# Designing a helical minibinder against a DUF1798 family protein

The site on this DUF1798 family protein from Bacillaceae poses a mixed chemical problem. Aromatic and small nonpolar side chains lie among charged ones, across both helices and loops, so a binder must cover the greasy surface while accommodating the charges around it.

Target sequence: MSKTEALALTEQMLKLLDEINDLYEEVRATKKECDFTNEVEPFAKKADELTDSWQQRIEAVIQNEQGHFTGERHVGQVVENIRQLSVQAFYWSTSYSRFKGYLQSTQFLLKTMERQLKESE

Starting minibinder, 90 residues: MRELEEILEEMKRLAKRLRRAERKGKPKSAKQFARQFFRWVKKFKRRQRRIEEDEEDGSDGGGSSPEREAIIFRFKILRRFMKVLLQDIV

Co-folded model of the target and the binder:
């Protein structure tokens, strides 16, 4: 029940990371100056809403597992990385390697949590 | 006009000016706009706290409105965006 919801949201988080990456590559290729009010804010709102829902559900799972969930210490890191990446994607002159590093590490953490949620009943 | 919304508009203006200064290769101007921006961040936080304190002191339960919550959210996103910009300016 709550693990099913946490798993679904974790998969949505992974799709969000793909969307963030696609956005960054497009912004970088075109060097577009994105409008804060009409582009950055709506995207960041969507990302934050999903991330907040994910955090709520994953923390509920962690609490029910009584410390047996391996990804517990990384939940905050995932939240912080997504929040940063979702606005960083609009800034084409940011460091490419830094952006990709954060993106890839966040993907790794989410895939690890996804695997763990699938292994539990 | 509500003071939180006016502060947010000043922050938006400064963020645009900082991006423009960076594109023109004017790091001294960009740093100055960043300093101004974070002064307005402090103003926003002080005003928000004052409003929250007034609501605690005896307001009828008209807590934060959806409009104020939206302004606070936009403030958080704009501050986050500015911090990202500054990571690369050194």

All structures here are computed, and the changes in binding are estimates that no experiment has checked.

## Binder Arg23 and the helix 3 face

Problem: What happens when the binder's helix 1 takes the substitution arginine 23 to histidine?

Solution: Affinity is expected to stay about the same. Arg23 lies against target Glu33 and forms a salt bridge with it, whereas His23 rests on target Trp92. Binder Glu22 stops packing against target Tyr91, but binder Arg20 picks up a bridge to Glu33, which may compensate. The starting design is kept.

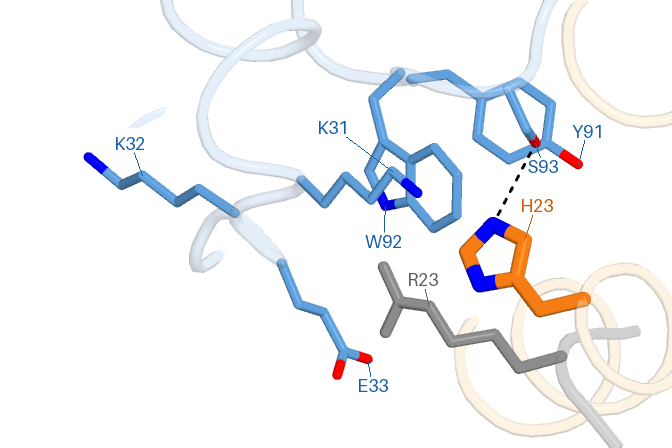
Arginine 23 to histidine near target Glu33 and Trp92, with the old side chain gray, the new one orange and target residues blue. Only one of the repeated predictions is pictured each time, with dashes for its possible hydrogen bonds; the description keeps to bonds found in a majority of the models.

Problem: How does arginine 74 to phenylalanine, in the binder's helix 3, fare?

Solution: It is expected to reduce affinity greatly. Arg74 lies against target Glu41, and the variant has no reliable bound arrangement from which to read new contacts. A rigid aromatic ring may fit poorly beside that carboxylate.

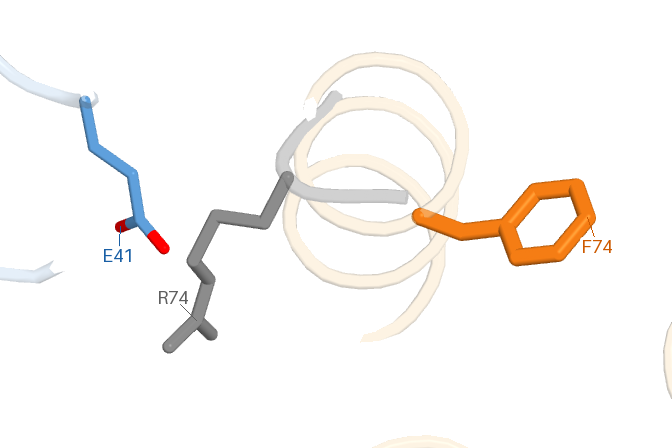
Arginine 74 to phenylalanine beside target Glu41, with the variant laid onto the earlier design's pose.

Problem: What does arginine 23 to asparagine do?

Solution: Predicted affinity is essentially unchanged, and the substitution is not kept. Like histidine, Asn23 trades target Glu33 for Trp92 while binder Arg20 bridges to Glu33. The position seems tolerant, perhaps because a neighbor can supply the charge.

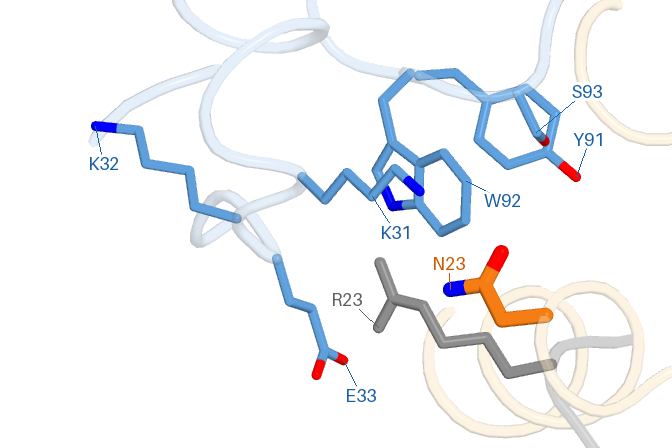
Arginine 23 to asparagine near target Glu33, Tyr91 and Trp92.

Problem: In helix 3, what is the effect of isoleucine 77 to methionine?

Solution: This variant is expected to reduce affinity. Ile77 sits against target Phe36 and Ala44, and with methionine the binder cannot be placed with confidence. Both side chains are nonpolar, which suggests that the compact, branched shape of isoleucine matters.

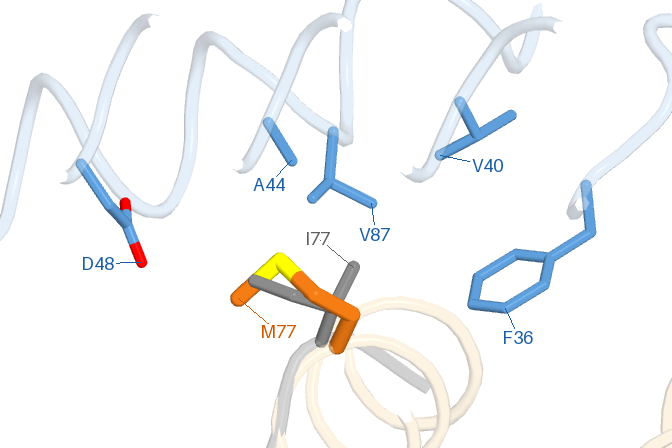
Isoleucine 77 to methionine among target Phe36, Val40 and Ala44.

Problem: What follows from reversing a charge, with arginine 74 to glutamate?

Solution: The substitution is expected to enhance affinity, and it is carried forward in the best design so far. Arg74 touched target Glu41, while Glu74 touches both Glu41 and Phe36. Binder Ile77 gains contact with Glu41, and binder Phe81 gains contact with target Val40 and a backbone hydrogen bond to target Tyr91. In exchange, binder Glu22 lets go of Tyr91 and binder Asp88 stops packing against target Thr94.

Two neighboring glutamates would normally repel, so the benefit probably comes from a closer fit around Phe36 and Val40.

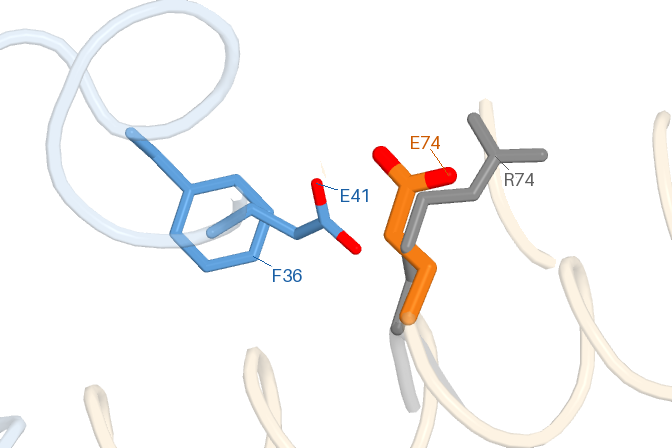
Arginine 74 to glutamate beside target Phe36 and Glu41.

## Around target Phe36 and its loop

Problem: With Glu74 in place, how does leucine 78 to isoleucine compare?

Solution: It is expected to reduce affinity sharply. Either isomer touches target Phe36, but the variant loses the contacts from binder Glu74 to Phe36 and binder Ile77 to target Glu41, along with the backbone hydrogen bond from binder Phe81 to target Tyr91. Binder Glu22 regains its hydrogen bond to Tyr91. Branching next to the backbone may nudge the helix out of its closer fit.

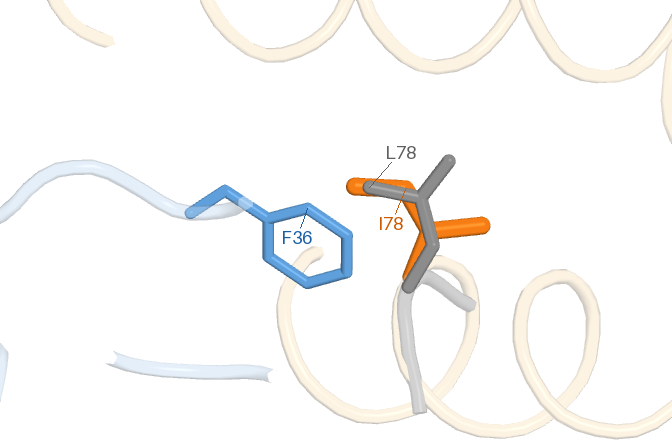
Leucine 78 to isoleucine against target Phe36.

Problem: What results from phenylalanine 81 to glutamate, one turn along helix 3?

Solution: Glutamate here is expected to reduce affinity. Phe81 contacts target Phe36, Val40 and Tyr91. Glu81 keeps Phe36 and Tyr91, hydrogen bonding to the latter, and exchanges Val40 for Val87.

Elsewhere, gains include a salt bridge from binder Lys76 to target Asp48, while binder Arg19, Ile77 and Val84 each give up a contact. The new polar interactions apparently do not repay the cost of putting a charge where a ring covered nonpolar surface.

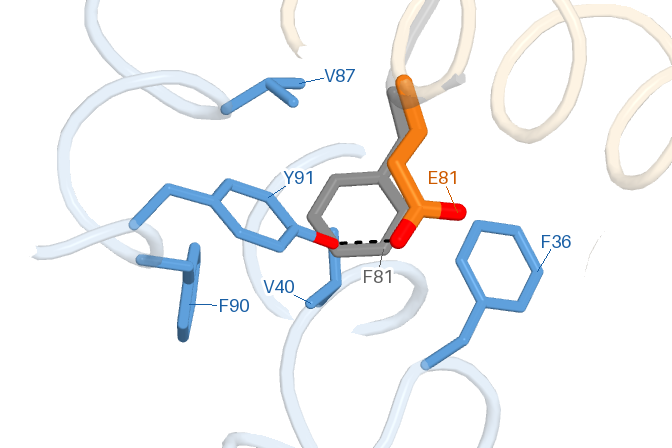
Phenylalanine 81 to glutamate among target Phe36, Val40, Val87 and Tyr91.

Problem: In helix 1, what does arginine 19 to lysine do?

Solution: Although it preserves the charge, it is expected to reduce affinity greatly. Arg19 packs against target Glu33, forms a salt bridge with it and hydrogen bonds to the backbone of target Cys34. Lys19 keeps only the bridge. Binder Phe81 also loses its hold on target Phe36 and Tyr91, while binder Glu22 gains a hydrogen bond to Tyr91. Arginine's broad guanidinium group can engage several acceptors at once, which may keep the binder aligned on this loop.

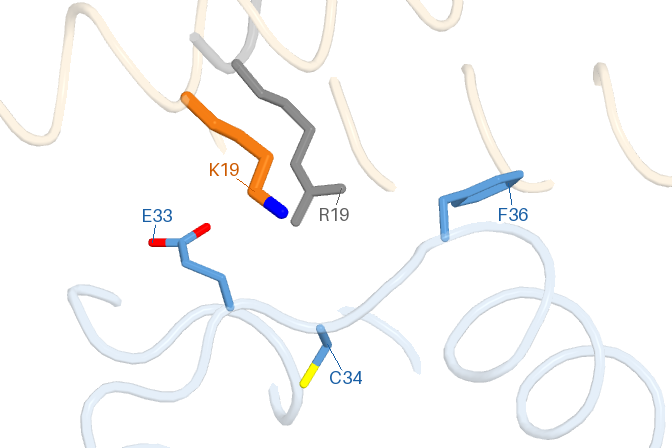
Arginine 19 to lysine near target Glu33, Cys34 and Phe36.

Problem: How does the binder respond to isoleucine 77 to tyrosine?

Solution: A large reduction in affinity is expected. In the best design so far, Ile77 nestles among target Phe36, Glu41, Ala44 and Lys45. The variant yields no trustworthy complex, plausibly because the ring is too big for that space.

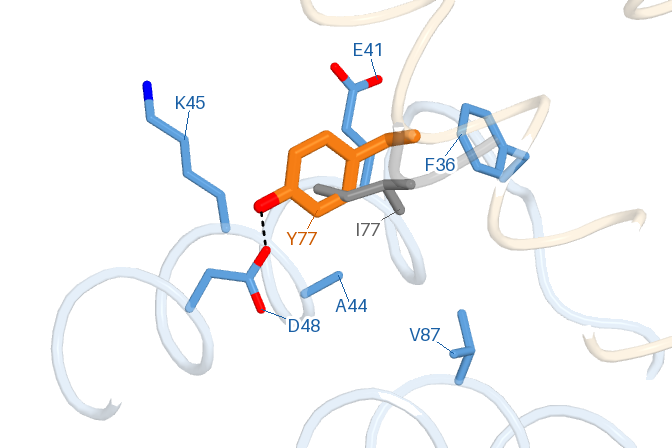
Isoleucine 77 to tyrosine among target Phe36, Glu41, Ala44 and Lys45.

## From target Lys45 to Tyr91

Problem: What is the effect of phenylalanine 73 to arginine, earlier in helix 3?

Solution: This change is expected to enhance affinity, and Arg73 joins Glu74 in the best design so far. Phe73 lay against target Asp48, whereas Arg73 lies along target Lys45. That swap alone does not explain the gain. Arginine may better suit a polar surface that includes target Asp48 and Glu49, though no new salt bridge appears.

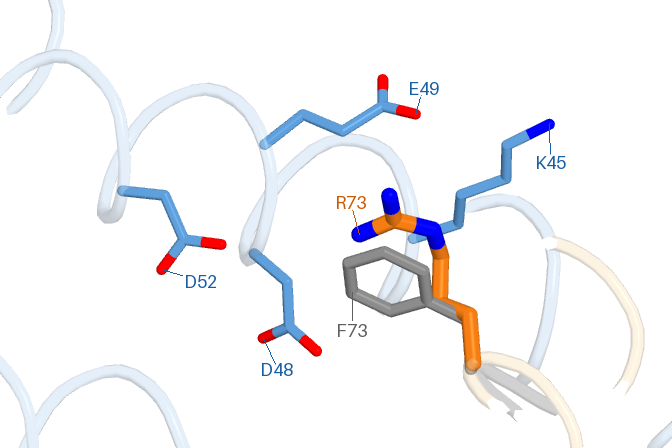
Phenylalanine 73 to arginine near target Lys45, Asp48, Glu49 and Asp52.

Problem: In the design carrying Arg73 and Glu74, what comes of phenylalanine 81 to lysine?

Solution: Lysine is expected to reduce affinity severely. The ring that contacted target Phe36, Val40 and Tyr91 is gone, and no dependable binding geometry emerges. Together with the glutamate variant, this suggests that the patch disfavors charge of either sign.

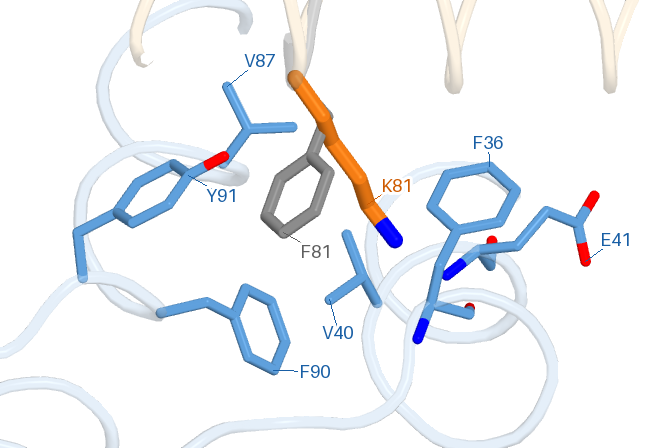
Phenylalanine 81 to lysine near target Phe36, Val40 and Tyr91, with the variant laid onto the earlier design's pose.

Problem: At the next binder position, what does methionine 82 to isoleucine do?

Solution: Little change in affinity is expected, and Met82 stays. Both side chains only graze target Tyr91, which may explain the tolerance. An added contact between binder Val84 and target Val87 brings no evident benefit.

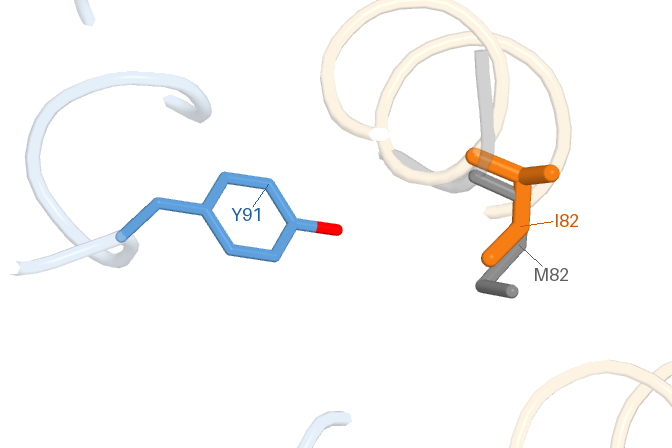
Methionine 82 to isoleucine beside target Tyr91.

## From target Thr37 to Val87

Problem: How does lysine 12 to phenylalanine, in the binder's helix 1, turn out?

Solution: It is expected to reduce affinity. Lys12 only brushes target Phe36 and Thr37. Phe12 does pack against Phe36, and binder Arg23 gains packing with target Glu33, but binder Glu74 loses both Phe36 and Glu41. The new ring may compete with helix 3 for the same surface.

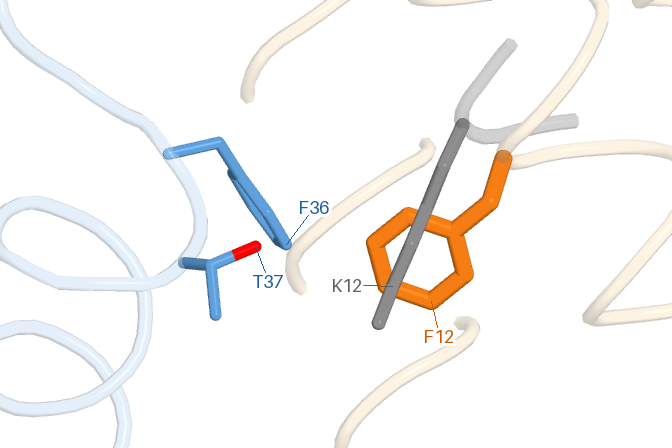
Lysine 12 to phenylalanine beside target Phe36 and Thr37.

Problem: What happens with isoleucine 77 to serine?

Solution: Expected affinity falls steeply. Ile77 fills the space between target Phe36, Glu41, Ala44 and Lys45, and the serine variant's placement is too uncertain to assign contacts. A small polar side chain probably leaves a gap. With methionine and tyrosine also disfavored, both shape and nonpolar character seem to count.

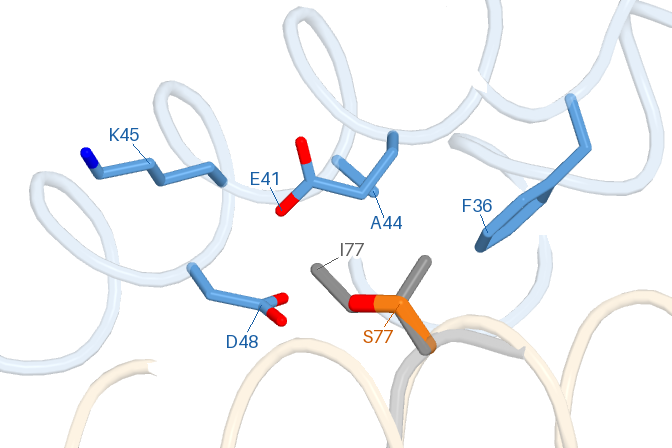
Isoleucine 77 to serine among target Phe36, Glu41, Ala44 and Lys45.

Problem: How does the uncharged substitution phenylalanine 81 to glutamine fare?

Solution: It is expected to reduce affinity greatly. Gln81 retains target Val40 and Tyr91, including the backbone hydrogen bond, and adds Val87, but loses Phe36. Extra packing by binder Lys12, Arg19 and Arg23 does not rescue it. Since acidic, basic and neutral polar replacements all fall short, the likely common cause is loss of the large nonpolar ring.

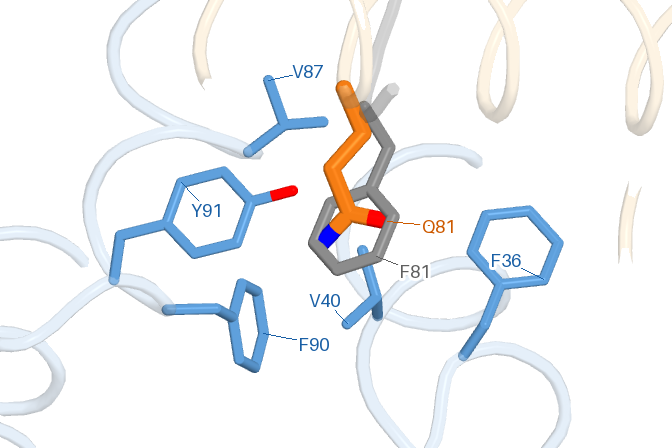
Phenylalanine 81 to glutamine among target Phe36, Val40, Val87 and Tyr91.

Problem: What does arginine 80 to proline do in helix 3?

Solution: Proline is expected to reduce affinity by a wide margin. Arg80 forms a salt bridge with target Asp48 and lies against target Val87 and Arg83, despite the latter's like charge. The variant gives no convincing bound model. Proline both removes the charge and tends to disrupt helices, and this variant cannot separate those effects.

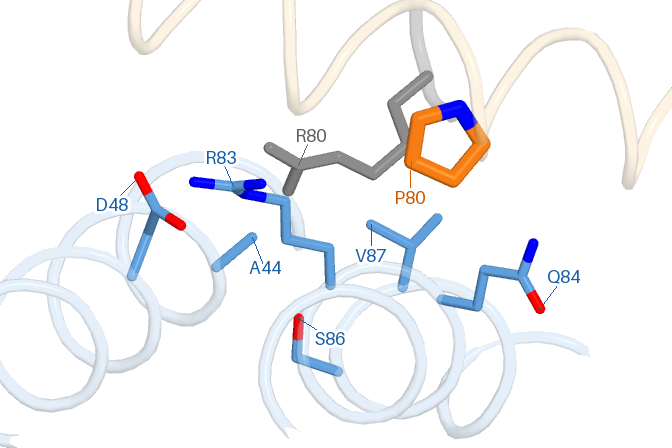
Arginine 80 to proline near target Asp48, Arg83 and Val87.

## The interface as a whole

The best design overall carries arginine 74 to glutamate and phenylalanine 73 to arginine. Together they are expected to enhance affinity greatly over the start, and the interface is modeled with confidence.

Final sequence: MRELEEILEEMKRLAKRLRRAERKGKPKSAKQFARQFFRWVKKFKRRQRRIEEDEEDGSDGGGSSPEREAIIREFKILRRFMKVLLQDIV

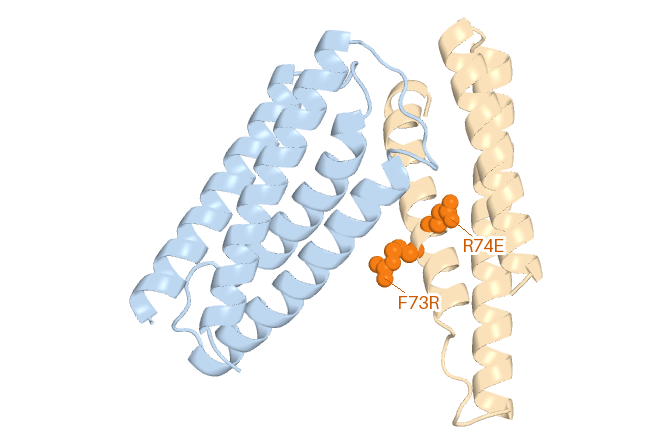
The final complex, with the target pale blue, the binder pale orange and the substituted side chains Arg73 and Glu74 as orange spheres.

The predictions favor a binder whose helix 3 lays closely fitted nonpolar side chains over target Phe36 and its neighbors: isoleucine at 77, leucine at 78 and phenylalanine at 81. Binder Val84 and Leu85 extend this surface to target Tyr91, although neither is varied here.

Around that core, they favor arginine at 19 to hold target Glu33 and the Cys34 backbone, arginine at 80 opposite target Asp48, glutamate at 74 against target Phe36 and Glu41, and arginine over phenylalanine at 73. Binder positions 23 and 82 tolerate the substitutions tried.

The models disfavor polar residues at 81, reshaped side chains at 77 or 78, phenylalanine at 12 or 74, lysine at 19 and proline at 80. Even a conservative substitution near target Phe36 is best judged by what happens to the contacts around it.